The target is the nitrite reductase small subunit NirD from Micromonospora.

Target sequence: MRTLDWTPVCPLDRLDPDRGVAALVDGVQVALFRTGGELYAVDNLDPVGGAQVMSRGIVGSRGGLPTLASPLHKQVYDLTTGRCLDLPGVALRRHEVRCRDGLVEVRLRQEE

Starting nanobody, numbered sequentially along the chain: QWQLVESGGGLVQAGGSLRLSCTASGRTFSSADMGWYRQTAGNEREWVAYITSSGSAVYADSVKGRFTISRDNAKNTVYLQMNSLKPEDTAVYYCAATDPDDDDVYFFNHPDSWGQGTPVTVSS

The predicted pose of the binder on its target:
């Protein structure tokens, strides 16, 4: 089993609230969001449309739940789980994200 | 394209200090984020410090409390003040700059351009 490392991505102040940023981490495009005082990292790949666009998605709320809507097809994802709220069995892969001393770091999550 | 010129490297004894400078031209310096990286033989470049166009600074764990990055927009220059130097800090130090208009942030290993580097040797 391969151990994944934390990868520095950006200073925290590069993440405006509710605006996504794309980053390349070990060959994987990751979409980063800062909303509700929390950080989220997901694949930039829209699993429905097959395009690297999720960083341009619309952050919202549904019953207090932070959500991300695809810019292409308007599918809405729960940012806390990655699950699509509209399509059973569809999800965005979530990655680990943290901020340490103003630095945002990502650790890729392998699907196994 | 950026033109980045590092200076200030040299030989110093452990516990000593050095101040590195990087003068930038070719693009608008005041709008750019700047960084310092270092590389030892046989290893990939390691991020050391990063400063945003607004002056916010972040540091790698290995240098926190010992190194300070700063910038002088009037002189188009970024600095790295290195205090309490250790033999492990021995490396070639590189200045790097990012494109200020890029919405995608590729902080690690993807800066817009690199300088030629300035060698730092810390003797025991």
């Amino acid at each position: 089993m391969r151990t994944l490392d934390w990868t520095p991505v950006c200073p925290l102040d590069r993440l405006d609230p509710d605006r996504g940023v794309a980053a390349l981490v070990d060959g994987v495009q990751v979409a980063l969001f800062r909303t509700g005082g929390e950080l989220y990292a997901v694949d930039n790949l829209d699993p429905v449309g097959g395009a690297q666009v999720m960083s341009r998605g619309i952050v919202g709320s549904r019953g207090g739940l932070p959500t991300l809507a695809s810019p292409l097809h308007k599918q809405v994802y729960d940012l806390t789980t990655g699950r699509c709220l509209d399509l059973p069995g569809v999800a965005l892969r979530r990655h680990e994200v943290r901020c340490r001393d103003g630095l945002v770091e990502v650790r890729l999550r392998q699907e196994e | 394209q950026w033109q980045l010129v590092e200076s200030g490297g040299g030989l110093v004894q452990a516990g000593g200090s050095l101040r590195l400078s990087c003068t930038a031209s070719g693009r608008t310096f005041s709008s750019a984020d700047m960084g310092w990286y270092r590389q030892t033989a046989g290893n990939e470049r390691e991020w050391v410090a990063y400063i945003t166009s607004s002056g916010s600074a972040v540091y790698a764990d290995s240098v926190k409390g010992r190194f300070t990055i700063s910038r002088d927009n009037a002189k188009n220059t970024v600095y790295l003040q290195m205090n309490s130097l250790k033999p492990e800090d021995t490396a070639v130090y590189y200045c790097a700059a990012t494109d200020p208009d890029d919405d995608d942030v590729y902080f690690f290993n993807h800066p817009d351009s690199w300088g030629q580097g300035t060698p730092v040797t810390v003797s025991s």

All structures and changes in binding described here come from computation, not from measurement.

## Mutant 1: V105G

Engineered into the starting design, which is the initial baseline, V105G is predicted to loosen binding. V105, in CDR3, rests against target C10 and V21 and shares a backbone hydrogen bond with target A22. The mutant cannot be placed reliably, but glycine presumably gives up that packing and makes the loop more flexible.

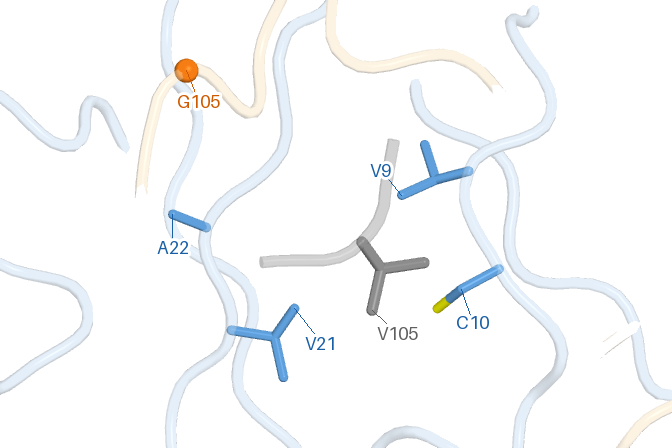
V105G laid onto the baseline pose, with the old side chain in gray, the new residue in orange and target V9, C10, V21 and A22 in blue. Here and below, any dashes link polar atoms that lie close in one sampled model; a bond that most other predictions lack is treated as absent in the text.

## Mutant 2: T52N

The modelled interface after T52N is plausibly less stable. In CDR2, T52 lies against target P11. No dependable structure emerges for the mutant, although asparagine, more polar and lacking threonine's methyl group, may be a poorer partner for the proline ring.

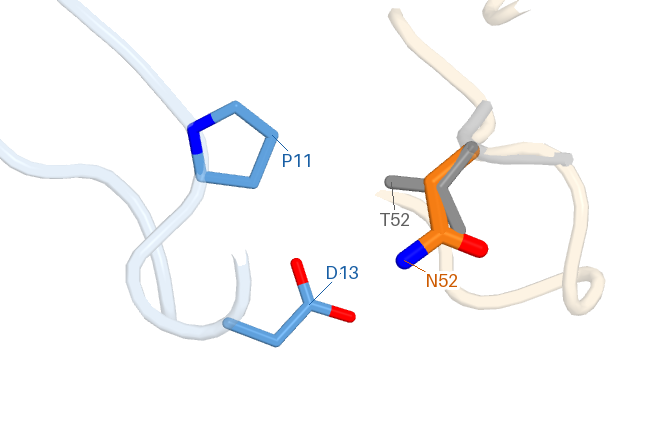
T52N laid onto the baseline pose, near target P11 and D13.

## Mutant 3: D33W

The predicted outcome of D33W is a loss of affinity. D33, in CDR1, forms a salt bridge with target R14. Where the tryptophan would sit is uncertain, but a bulky, neutral ring cannot reproduce that charge pairing.

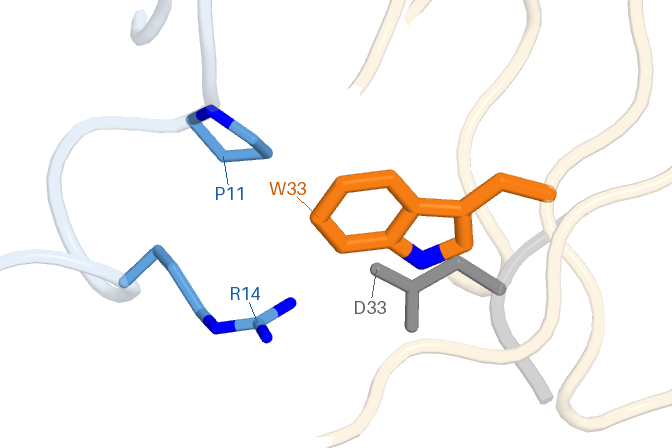
D33W beside target P11 and R14.

## Mutant 4: T52Y+S56Y+D104N

Taken together, T52Y+S56Y+D104N is a predicted setback. In the baseline, CDR2 meets target P11 through T52 and hydrogen-bonds to target D13 through S56, while D104 of CDR3 grazes target A22. Two tyrosines may crowd CDR2, though the pose is unresolved and no single mutation can be blamed.

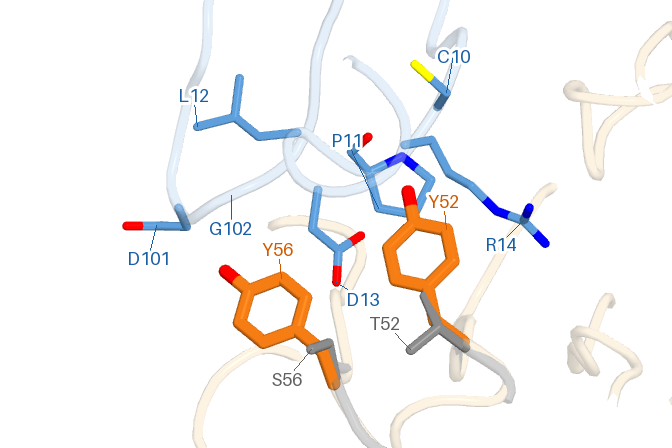
T52Y+S56Y laid onto the baseline pose, around target P11, D13 and R14.

## Mutant 5: D33Q+Y50D+V105Y

According to the model, D33Q+Y50D+V105Y probably lowers affinity. It removes the charge facing target R14, replaces the CDR2 ring on target P11 with a carboxylate, and enlarges the side chain beside target C10 and V21. Any of these could be costly, and there is no trustworthy structure to distinguish them.

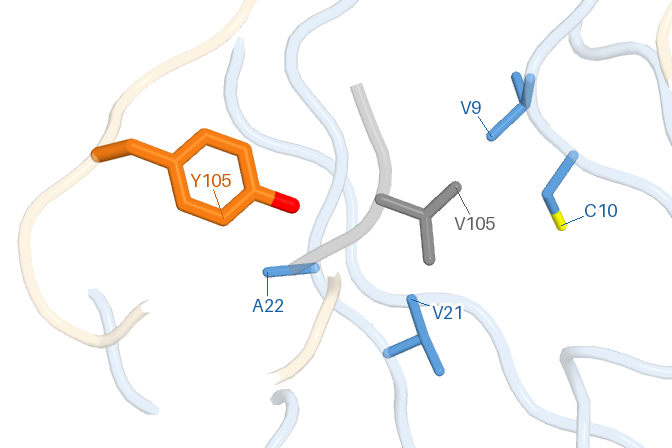
V105Y laid onto the baseline pose, with target V9, C10, V21 and A22.

## Mutant 6: V58M

Set against the baseline, V58M is computed to be a weaker binder. V58, in CDR2, sits against target G102 and L103. The methionine's contacts are uncertain, but the result suggests that a compact shape matters here as well as hydrophobicity.

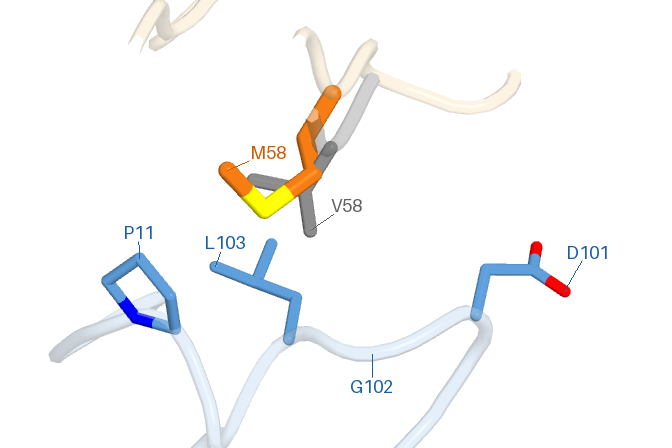
V58M near target P11, D101, G102 and L103.

## Mutant 7: Y106F

Introduced into the baseline, Y106F tightens predicted binding and is carried forward. The CDR3 tyrosine leans on target A23 and L24, whereas phenylalanine contacts target C10, R14 and A23 and makes backbone hydrogen bonds with target A22 and L24. The binder's neighbouring V105 loses its contact with target C10 and its hydrogen bond to target A22, and now packs against target A22 and A23. Removing the hydroxyl appears to let the loop settle differently along this largely nonpolar strand.

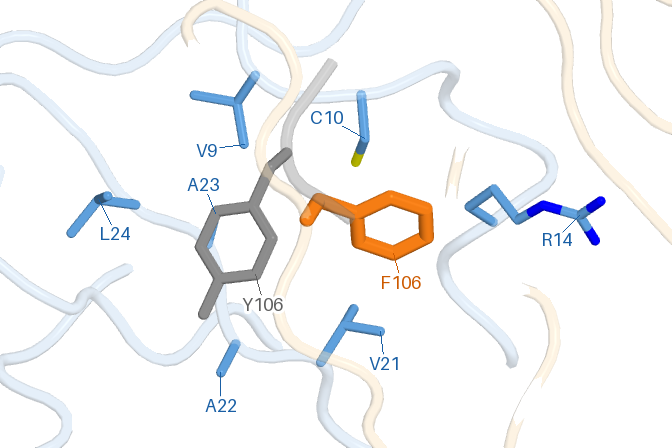
Y106F among target C10, R14, A22, A23 and L24.

## Mutant 8: F108I

After F108I the computed interface is plausibly more stable, and the mutation joins Y106F in the baseline. F108, in CDR3, covers target P8, V9 and C10; isoleucine keeps the first two and adds a backbone hydrogen bond with target V9. Elsewhere in the binder, F106 reaches target Q29 and N109 hydrogen-bonds to the backbone of target L24, while V105 eases away from target A22 and A23. The smaller, β-branched side chain may help the main chain pair with the target strand.

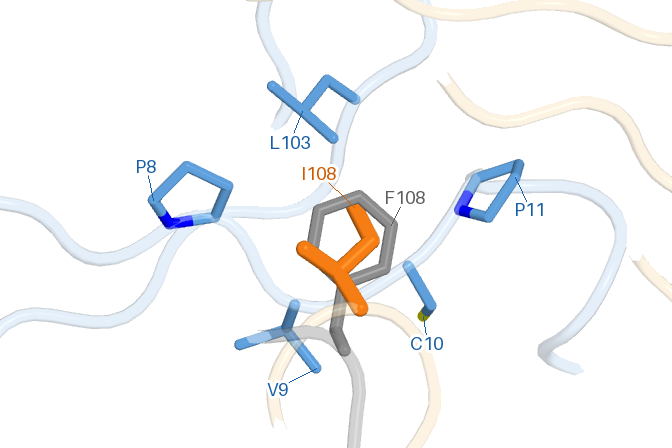
F108I with target P8, V9, C10, P11 and L103.

## Mutant 9: V58Y+I108L+H110G

For V58Y+I108L+H110G, the prediction is a large loss of affinity. Y58 retains the valine's contacts with target P11 and L103. In CDR3, however, L108 loses the packing on target P8 and V9 and the backbone bond, only brushing target L24, and G110 gives up the histidine's contact with that leucine. The binder shifts, separating its T52 and F107 from target R14 and its S56 from target D13. A weakened CDR3 anchor is a plausible cause, although the mutations are not tested separately.

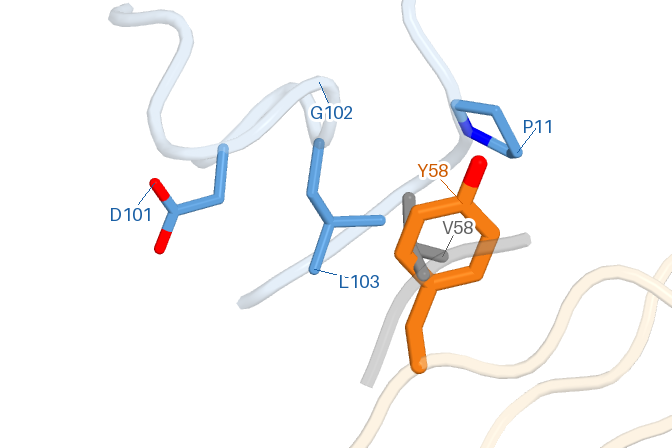
V58Y beside target P11, D101, G102 and L103.

## Mutant 10: D103Y

D103Y amounts to a neutral change in predicted binding and is not retained. The CDR3 aspartate only skims target R56, and the tyrosine finds no lasting contact, consistent with a peripheral position.

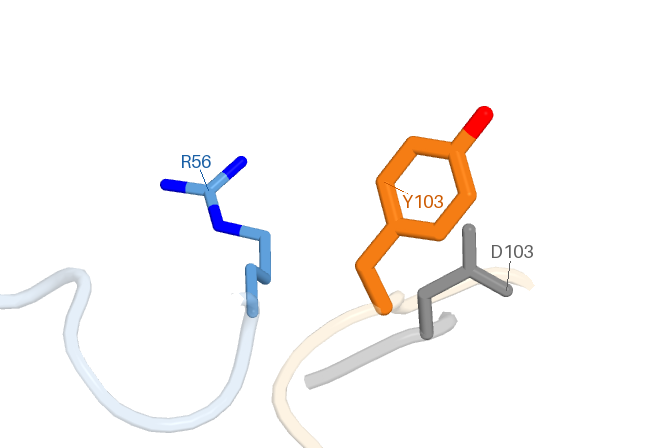
D103Y and target R56.

## Mutant 11: D103G+D104V+N109P

Per the model, D103G+D104V+N109P probably boosts affinity, and all three CDR3 mutations enter the baseline. G103 has no stable contact, and V104 exchanges a salt bridge with target R56 for a glancing contact with target A22. N109 hydrogen-bonds to the backbone of target P8 and L24; proline forfeits these bonds but stays against L24 and adds target V9. The binder's P100 also comes to rest on target R14. Nonpolar packing and a stiffer loop may outweigh the lost polar interactions, but the gain can be assigned only to the combination.

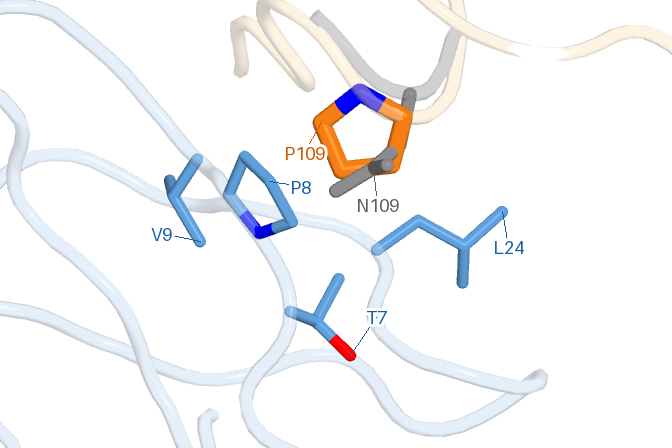
N109P with target T7, P8, V9 and L24.

## Mutant 12: P100W+P109D+H110M

Compared with the baseline, P100W+P109D+H110M is expected to be a far weaker binder. W100, in CDR3, keeps the proline's contact with target R14 and adds target V21, but D109 leaves target V9 and L24, and M110 scarcely reaches the leucine that H110 packs against. As the binder moves, its F106 gains a backbone bond with target A22 but loses packing on target A23, L24 and Q29. A charge facing this nonpolar patch may be part of the cost.

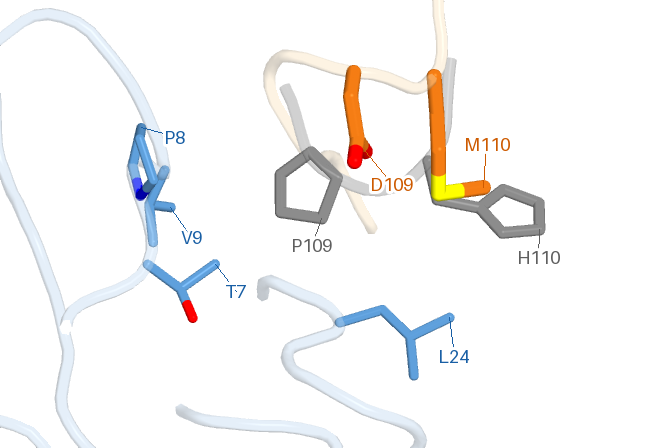
P109D+H110M near target T7, P8, V9 and L24.

## Mutant 13: T52Q

Built into the baseline, T52Q greatly loosens predicted binding. T52 now lies against both P11 and R14 of the target. The mutant has no well-defined pose, but glutamine, like asparagine, substitutes a polar amide for a small branched group that seems to fit closely.

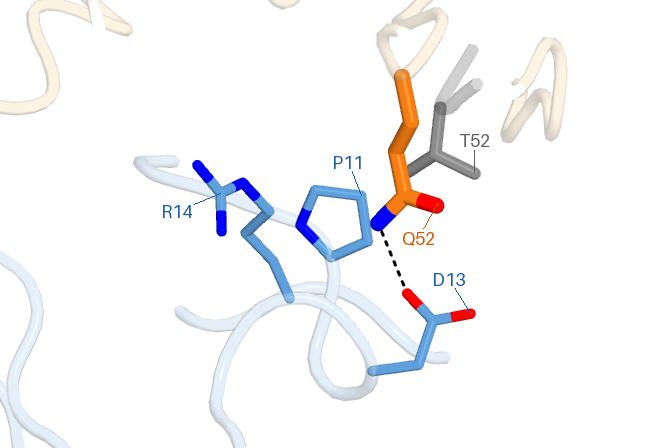
T52Q beside target P11, D13 and R14.

## Mutant 14: T52W

With T52W, the modelled interface is plausibly far less stable. What replaces the threonine's contacts with target P11 and R14 cannot be determined. Since an aromatic ring fares poorly, as both amides do, size and shape probably matter more here than polarity alone.

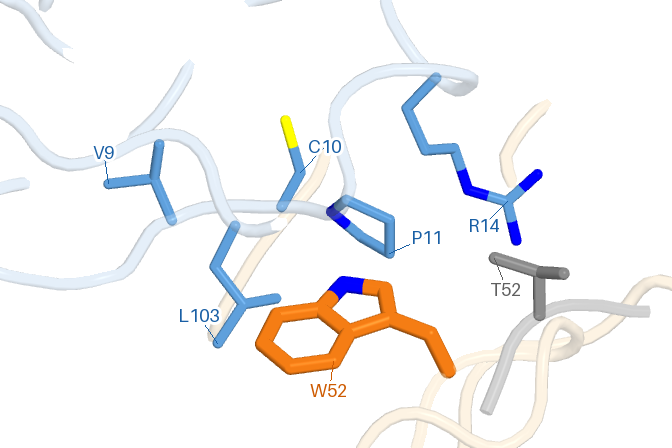
T52W among target V9, C10, P11, R14 and L103.

## Mutant 15: V58L+V105Y+F107W

The computed result of V58L+V105Y+F107W is a steep fall in affinity. L58 adds target G102 to the valine's contacts. Y105, replacing a valine by now only loosely engaged, spreads over target C10, P11, R14, V21 and A23 and makes backbone bonds with target A22 and L24. Also in CDR3, F107 contacts target C10, R14 and V21, whereas W107 lies along target P8 to P11 and L103.

In the shifted pose, binder V104 gains packing on target A22 and A23 while F106 loses it, and T52 parts from target R14. With so much gained, the contacts do not readily explain the size of the loss.

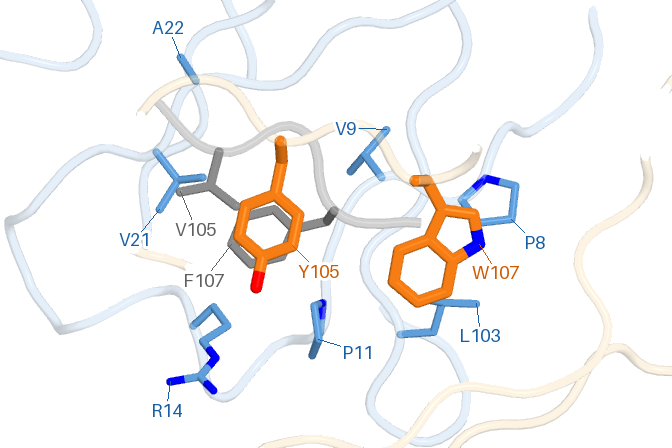
V105Y+F107W, with the old binder laid onto the new pose, near target P8, P11, R14, V21 and A22.

## Mutant 16: D33W

In the present baseline, D33W is a major predicted setback. The aspartate still pairs with target R14, and the tryptophan mutant again cannot be positioned with confidence. The remodelled CDR3 apparently does not compensate for losing this salt bridge or for the added bulk.

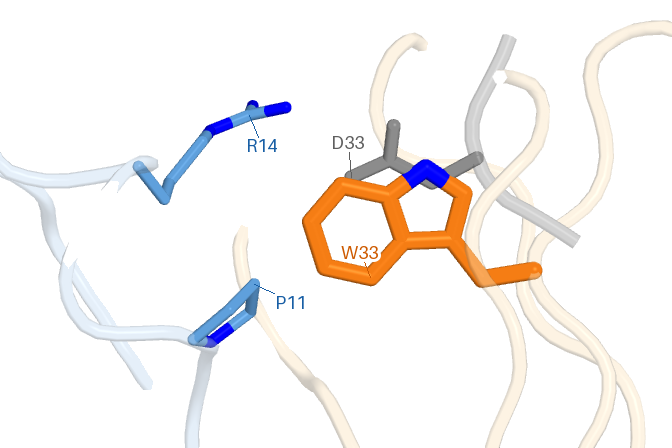
D33W with target P11 and R14.

## What NirD asks of a binder

The best design carries D103G+D104V+Y106F+F108I+N109P. Its interface is confidently modelled, and it is predicted to bind far better than the starting design.

Final sequence: QWQLVESGGGLVQAGGSLRLSCTASGRTFSSADMGWYRQTAGNEREWVAYITSSGSAVYADSVKGRFTISRDNAKNTVYLQMNSLKPEDTAVYYCAATDPDDGVVFFIPHPDSWGQGTPVTVSS

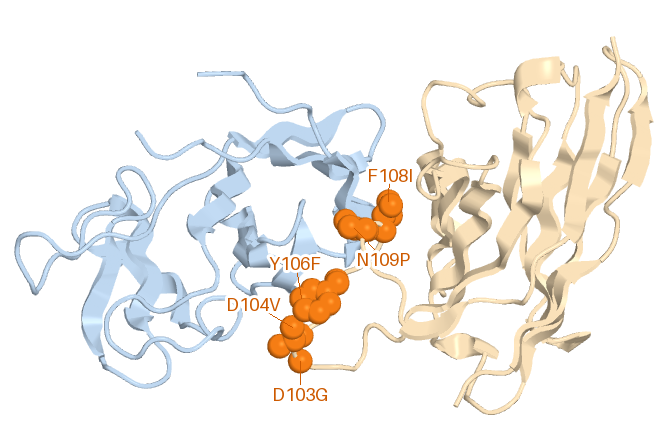
The final complex, with the target in pale blue, the binder in pale orange and the side chains that differ from the start as orange spheres.

The predictions favor a largely nonpolar CDR3 laid against the target strands P8 to P11 and V21 to L24. Phenylalanine is preferred to tyrosine at binder position 106, over target A22 to L24 and Q29, while F107 meets target C10, R14 and V21. Isoleucine is preferred to phenylalanine at 108, where the backbone pairs with target V9. Binder P109 and H110 cover target L24, although they, like F107, are varied only in combinations.

Around this core, the predictions favor keeping the binder's acidic D33 opposite target R14, and its compact, β-branched T52 and V58 beside target P11. Further support comes from binder W47 on target P8 and L103, Y50 on target P11, and hydrogen bonds from S53 and S56 to target R14 and D13, respectively. Framework D61 and K64 form salt bridges with target R100 and D101.

Binder position 103 appears tolerant. The predictions argue against amides or large rings at 52, tryptophan at 33, methionine at 58, and combinations that pull CDR3 off its strands or displace it with bulkier side chains, even when these add contacts.